# Mutating a minibinder against a primase/polymerase domain

The starting design is a 63-residue minibinder for a DNA primase/polymerase bifunctional N-terminal domain-containing protein from the TACK group. All structures and binding outcomes here come from a prediction model rather than from experiment.

Target sequence: MNDILWGRHIRFYKQGYFIPIRKPASMDYLNRLDERLKPEVIFYTQGRFQFPERIGPKNRKQGGYFLFQDQLIIDIDDWTPDDILRIADANFVYLAFTGSGFHICVNRPHFQDEEVLSPRLREERTAKNNVFLLEKITNEYQVKVDILPEPRHLFKIPLQL

Starting binder: SEIEKQYKEIAKKGIKFSNEEIIEAILEVFGDNVSYNPEKNKLYVVLTKEELKKVFVQAKELR

Co-folded model of the target and the binder:
């Protein structure tokens, strides 16, 4: 997939409101937004879903039909310059300063036990493997990484509008 | 390069920066190319590795 938004649930934030996007999002859709509709912040899920537009507040753990997660976001609030750049040197897709710390997005390795027919079980195993990956990074680099393992977890999109 | 040399000294000495120091450095390095809302204290910036090294060097120079 070449579209960064493919399969991701999107929420806009504007004037205190989180507004879920009820259609499959794409960069083309975001680029065509009327100025009045432009959000202050855009959030997306780190996981990819068959029907991401169907993920809602009450059914966040249900719906959407989880497919896979090909990128992992590492959230670091207690860092030195060397910590950030050592982690980024190994493998990264993007690097961002968030105002309070760093996000390092990396390519996520494949796990064989995620190849199951049940979307719910596949999502549960993906989250478990994300904990393993984040703890491995913590131990390898001796840096505190926030454990945000759920494929449905929302992160700020790495784009400026 | 000179930025790489200066960054390596920062890393070797284990220098830490506050979030406020990094915000100031980003504003200096990027100028009008970045938006900062001081009332909400929100700044989100995607950086290359080279841009981040420049930010750390700038933060050191602003001290």
């Amino acid at each position: 997939m070449n579209d960064i938004l493919w399969g991701r649930h999107i929420r806009f934030y504007k004037q205190g409101y989180f507004i879920p996007i009820r259609k499959p999002a794409s960069m083309d859709y975001l680029n065509r937004l009327d100025e009045r509709l432009k959000p202050e912040v855009i959030f997306y899920t780190q996981g990819r879903f068959q029907f991401p537009e169907r993920i809602g507040p009450k059914n966040r753990k249900q719906g959407g039909y989880f497919l896979f997660q090909d990128q992992l976001i590492i959230d670091i609030d207690d860092w030195t310059p060397d910590d950030i750049l050592r982690i980024a040197d190994a493998n990264f897709v993007y690097l961002a300063f968030t105002g309070s710390g760093f996000h390092i997005c990396v390519n996520r390795p494949h796990f064989q036990d995620e190849e199951v027919l049940s979307p719910r079980l596949r999502e549960e195993r993906t989250a478990k493997n994300n904990v393993f990956l984040l703890e491995k990074i913590t131990n390898e680099y001796q840096v505190k990484v926030d454990i945000l393992p759920e494929p449905r977890h929302l992160f700020k999109i790495p784009l400026q509008l | 390069s000179e930025i790489e040399k200066q960054y390596k000294e920062i890393a070797k000495k284990g220098i830490k920066f506050s979030n406020e120091e990094i915000i100031e450095a980003i504003l200096e390095v990027f100028g009008d190319n970045v938006s900062y809302n001081p009332e909400k204290n929100k700044l989100y910036v995607v950086l290359t590795k080279e841009e981040l090294k420049k930010v750390f060097v700038q933060a050191k120079e602003l001290r």

The binder's second strand pairs with a target strand, with backbone hydrogen bonds from Leu43, Val45 and Leu47 to the target's Gly99, Phe97 and Leu95. Its second helix covers the target's Trp79 and Phe97, while its first and third helices lie against the target helix carrying Pro81 and Leu85. Each trial is made from, and compared with, the incumbent, the best design so far.

## Trial 1: F56I

With F56I, in the binder's third helix, predicted binding is much weaker. Phe56 packs against the target's Trp79, Pro81, Leu85 and Phe102, whereas isoleucine reaches only Pro81. The shorter, branched side chain probably leaves this hydrophobic pocket underfilled. The starting design remains the incumbent.

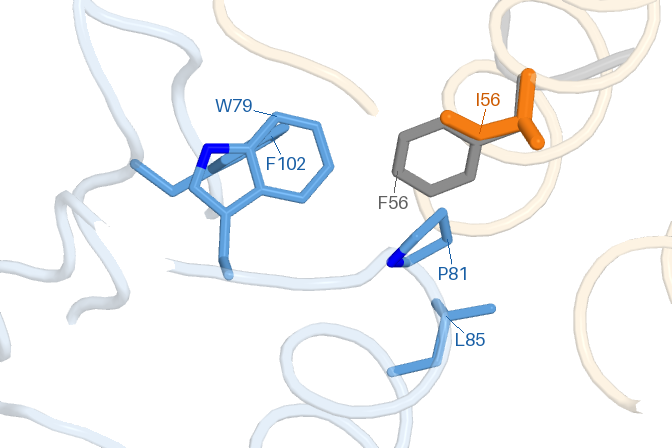
F56I beside the target's Trp79, Pro81, Leu85 and Phe102, with the old side chain gray, the new one orange and target residues blue. Here and below, any dashes link polar atoms that lie close in one sampled model; the discussion ignores those that don't recur across predictions.

## Trial 2: F56K

The predicted effect of F56K is strongly negative, and the mutation is dropped. The model cannot place this variant on the target with confidence, so its contacts are unknown. A plausible cause is the cost of burying a charged amine in the nonpolar pocket that held the phenyl ring.

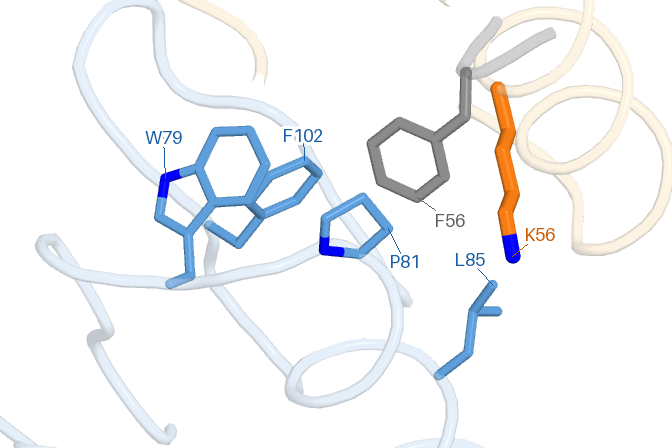
F56K, laid onto the incumbent's pose, with the target's Trp79, Pro81, Leu85 and Phe102.

## Trial 3: F56V

F56V makes predicted binding far weaker and is discarded. Like isoleucine, valine touches only the target's Pro81. The binder's Tyr7 gains contacts with Pro81 and the Asp82 backbone, apparently without making up the loss. Hydrophobic character alone seems insufficient at position 56, where reach also appears to matter.

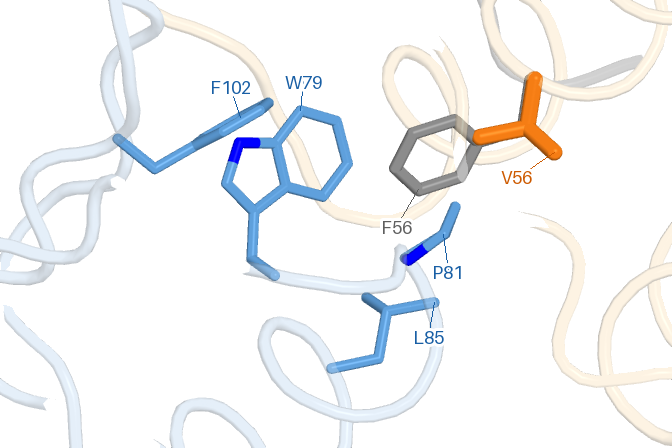
F56V with the target's Trp79, Pro81, Leu85 and Phe102.

## Trial 4: Y7M/F17L/F56M

Y7M/F17L/F56M changes the first helix, the following loop and the third helix, and predicted binding stays about the same. Met7 keeps the tyrosine's contact with the target's Leu85. Leu17 retains Pro81 and adds Trp79, while Met56 lies against Pro81, Ile84 and Leu85, giving up Trp79 and Phe102.

Long, flexible methionine may fill the pocket better than isoleucine or valine, and Leu17 may compensate at Trp79, but the combination cannot separate these effects. The incumbent stands.

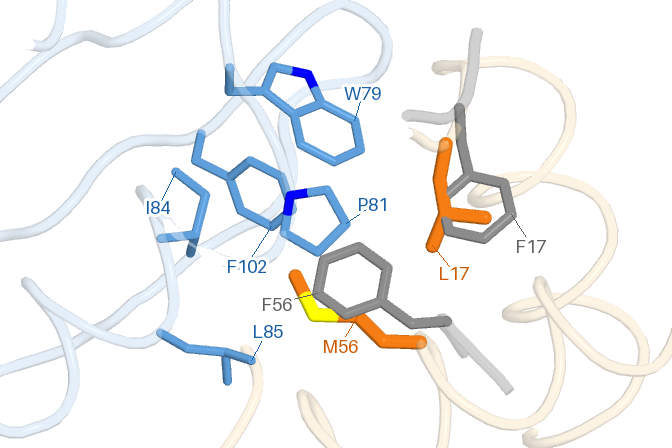
F56M and F17L with the target's Trp79, Pro81, Ile84, Leu85 and Phe102.

## Trial 5: L47V

The predicted effect of L47V, in the binder's pairing strand, is neutral. Valine preserves the backbone hydrogen bond to the target's Leu95 and also packs against that residue, while the binder's Leu52 loses touch with Ile84. Valine suits strands, and the pairing it leaves intact may be this position's main job. The incumbent keeps Leu47.

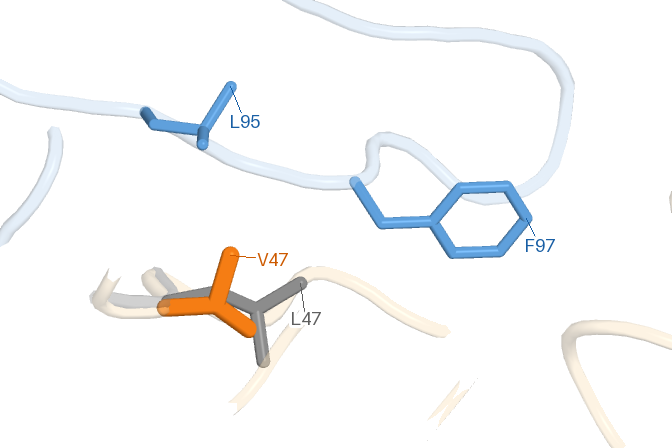
L47V with the target's Leu95 and Phe97.

## Trial 6: A11K/I22M/V45P

Predicted binding is much weaker with A11K/I22M/V45P, which is rejected. In the first helix, Lys11 adds a salt bridge to the target's Asp82, and in the second, Met22 covers Trp79 and Phe97 as isoleucine did. In the pairing strand, Pro45 loses the backbone hydrogen bond to the target's Phe97, and the bond from the binder's Leu43 to Gly99 goes too.

Proline has no amide hydrogen to donate and distorts strands. That makes it the likeliest cause, although it is not tested alone.

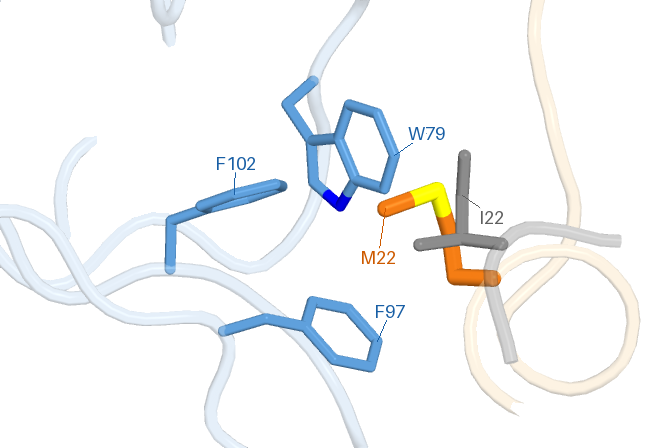
I22M with the target's Trp79, Phe97 and Phe102.

## Trial 7: I3T/K16R/L52A

I3T/K16R/L52A leaves predicted binding essentially unchanged. Position 3, in the first helix, has no lasting target contact either way. Loop residue Arg16 keeps the lysine's packing on the target's Thr80 and adds a salt bridge to Asp78 and a hydrogen bond to the Trp79 backbone. In the third helix, Leu52 sat among the target's Ile84, Leu85, Leu95 and Phe102, but alanine only grazes the two leucines.

New polar contacts may offset the lost packing, or Leu52 may matter less than its burial suggests. None of these mutations is kept.

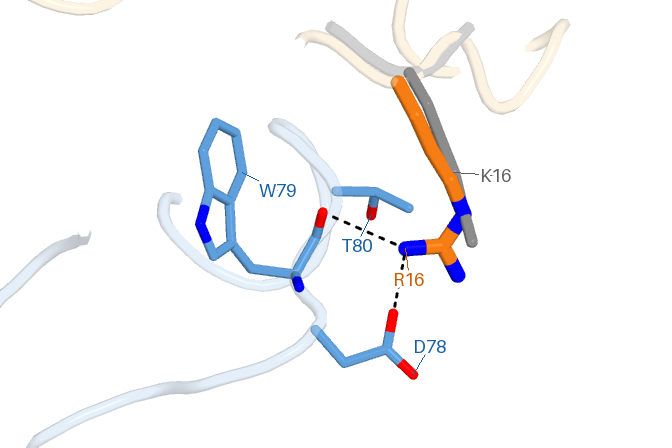
K16R with the target's Asp78, Trp79 and Thr80.

## Trial 8: Y7W

Y7W, in the first helix, has no clear predicted effect, so tyrosine stays. The larger ring extends the contact from the target's Leu85 to Pro81 and Asp82 as well. There is evidently room for bulk here, but covering more surface does not by itself bring a predicted gain.

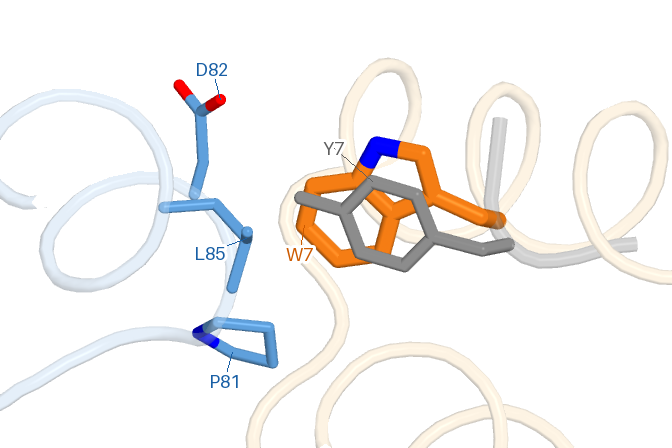
Y7W with the target's Pro81, Asp82 and Leu85.

## Trial 9: N19L

For N19L, in the second helix, the predicted effect is negative, and the mutation is set aside. Leucine keeps the asparagine's contact with the target's Ser100 and adds Phe97, so the contacts do not explain the decline. A polar side chain may simply suit the edge of this serine- and glycine-containing loop better.

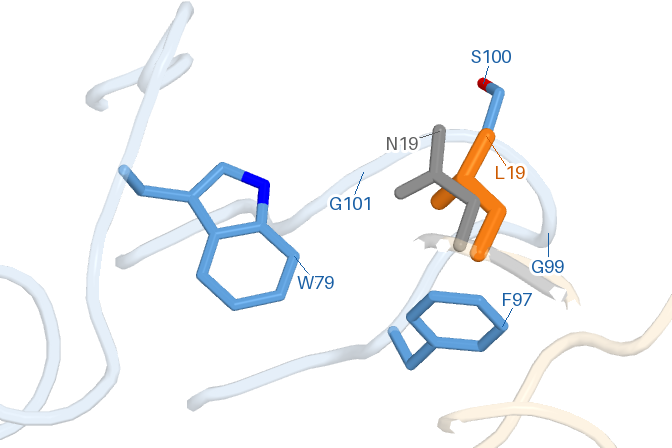
N19L with the target's Trp79, Phe97, Gly99, Ser100 and Gly101.

## Trial 10: K49L

Predicted binding holds about level with K49L, in the third helix. Lys49 packs on the target's Leu85, Ala88 and Phe92 and forms a salt bridge with Asp89, while leucine keeps only Leu85. The salt bridge therefore seems dispensable, perhaps because water competes for it. The incumbent is unchanged.

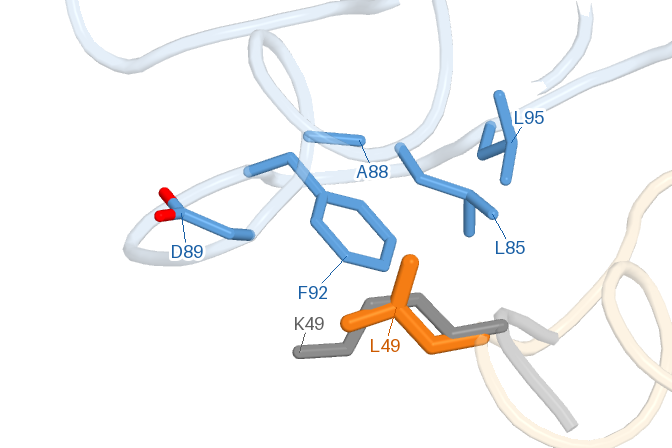
K49L with the target's Leu85, Ala88, Asp89, Phe92 and Leu95.

## Trial 11: K49R

K49R gives stronger predicted binding and becomes the incumbent. Arginine packs on the target's Leu85, Asp89 and Phe92, and in place of the lysine's salt bridge it donates hydrogen bonds to the backbone of Leu85 and Ala88. Elsewhere, the binder's Tyr7 gains a hydrogen bond to the Pro81 backbone and its Tyr44 reaches Ile157.

Since lysine and leucine perform alike, charge alone is an unlikely explanation. The guanidinium group probably helps by engaging carbonyls at the end of the target helix.

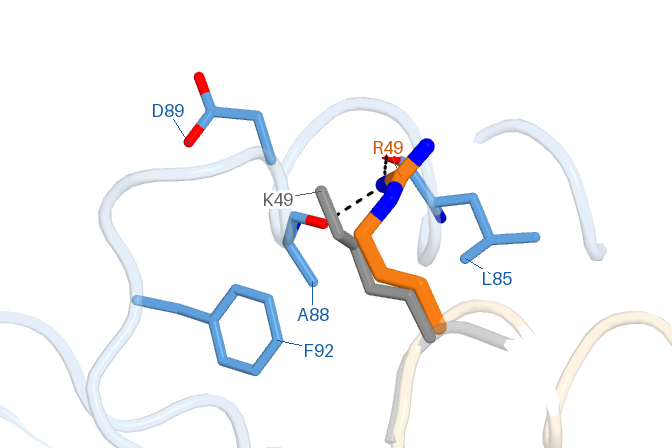
K49R with the target's Leu85, Ala88, Asp89 and Phe92.

## Trial 12: K16R

Added alone to the new incumbent, K16R makes no appreciable difference to predicted binding. In this background, the binder's Lys16 already pairs with the target's Asp78 and rests on Thr80. Arginine does both and adds a hydrogen bond to the Trp79 backbone. Either basic residue appears adequate in this loop, and lysine stays.

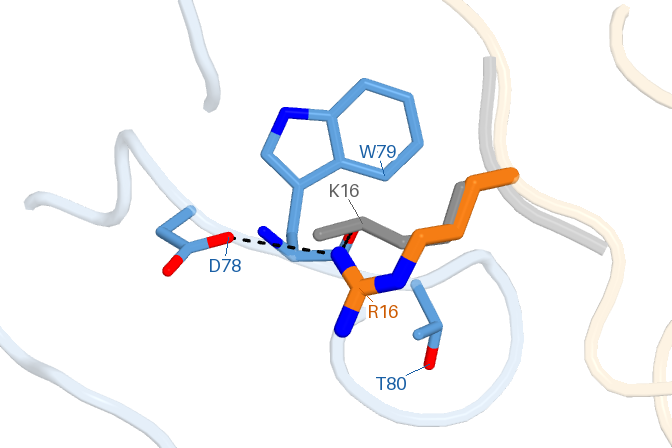
K16R with the target's Asp78, Trp79 and Thr80.

## Trial 13: Y7F/V45I/L52F

Y7F/V45I/L52F has a large negative predicted effect and is not carried forward. Lacking a hydroxyl, Phe7 trades its hydrogen bond to the target's Pro81 for packing. Ile45 maintains the strand pairing, and Phe52 adds Pro81 to the leucine's contacts. Meanwhile, the binder's Ile10 leaves Pro81, and Arg49 loses its hydrogen bonds to the target backbone.

The larger ring at position 52 may crowd the pocket and displace its neighbors, but no single mutation can be assigned the loss.

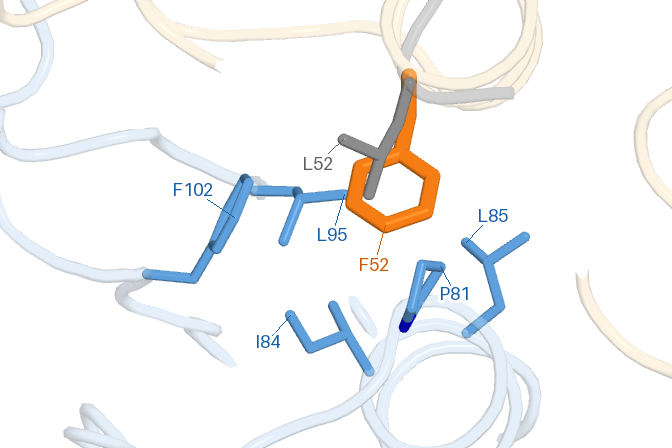
L52F with the target's Pro81, Ile84, Leu85, Leu95 and Phe102.

## Trial 14: V45A

With V45A, predicted binding is comparable to the incumbent's, and valine is retained. Alanine makes the same backbone hydrogen bond to the target's Phe97. This strand position seems to contribute mainly through its backbone, which fits the suspicion about proline in trial 6.

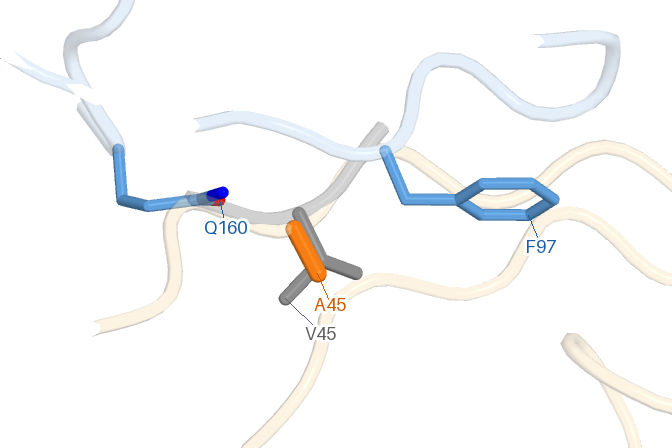
V45A with the target's Phe97 and Gln160.

## Trial 15: I10V

Predicted binding becomes much weaker with I10V, in the first helix, so Ile10 stays. Isoleucine packs on the target's Pro81, whereas valine, one carbon shorter, makes no consistent target contact. The binder's Tyr7 also loses its hydrogen bond to Pro81, Ala11 leaves Asp82, and Arg49 leaves Asp89. These wider losses suggest that Ile10 helps seat the whole first helix.

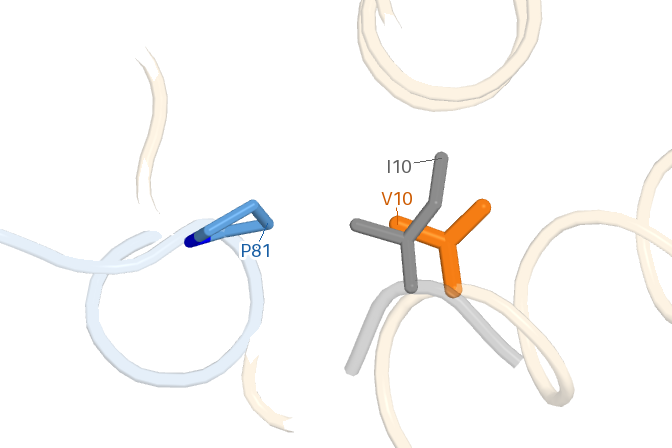
I10V with the target's Pro81.

## Trial 16: D32E/S35D/V45A

The predicted effect of D32E/S35D/V45A is positive, and the variant replaces the incumbent. Loop position 32 stays clear of the target with either acid, and Ala45 preserves the pairing with Phe97. In the first strand, Ser35 had no stable target contact, but Asp35 forms a salt bridge with the target's Lys156. The binder's Asn19 gains Phe97, while Tyr7 loses its hydrogen bond to Pro81 and Tyr44 leaves Ile157.

V45A alone is neutral, so the new charge pair is the most plausible source of the gain, though S35D is not isolated.

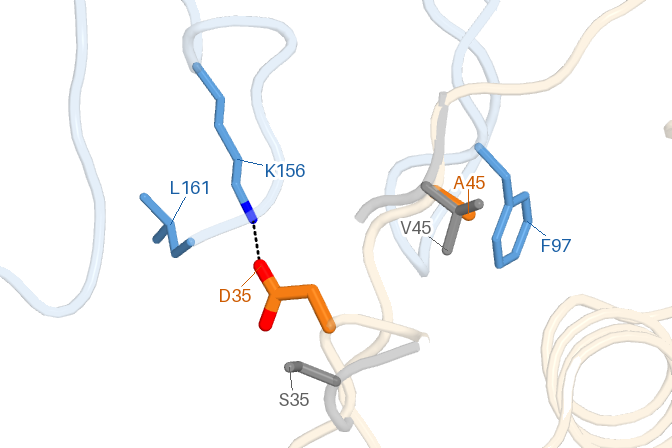
V45A and S35D with the target's Phe97, Lys156 and Leu161.

## The final design

The best design overall carries D32E/S35D/V45A/K49R. Its predicted binding is stronger than the starting design's, and its interface is modelled with confidence.

Final binder: SEIEKQYKEIAKKGIKFSNEEIIEAILEVFGENVDYNPEKNKLYAVLTREELKKVFVQAKELR

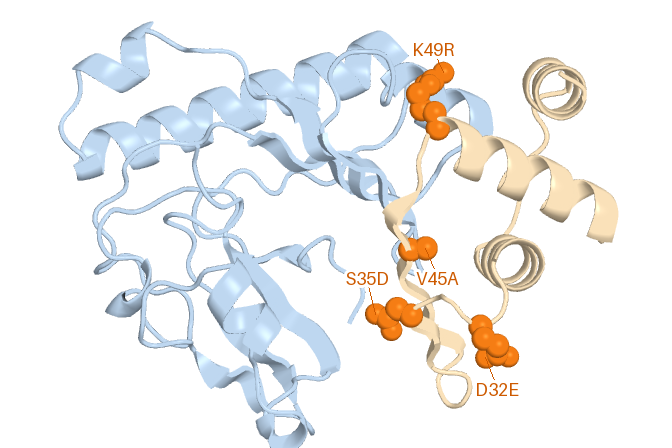
The final complex, with the target pale blue, the binder pale orange and side chains that differ from the start as orange spheres.

## What this target wants from a binder

The predictions favor an unbroken strand pairing from binder positions 43, 45 and 47 to the target's Gly99, Phe97 and Leu95. Alanine is tolerated at 45 and valine at 47, but proline is best avoided. The binder's Ile22, Ile23, Ile26 and Tyr44 pack around this target strand throughout most variants, though their individual contributions are untested.

Around the target's Pro81, the predictions favor hydrophobic side chains with enough reach: isoleucine at binder position 10 and phenylalanine at 56, with methionine at 56 tolerated in one combination. Valine at either position is disfavored, as are isoleucine and lysine at 56. Extra bulk brings no predicted gain at position 7 and is suspect at 52.

At the rim, the predictions favor arginine at binder position 49 to meet the backbone of the target's Leu85 and Ala88, asparagine over leucine at 19, and probably aspartate at 35 opposite the target's Lys156. Either lysine or arginine serves at position 16, beside the target's Asp78.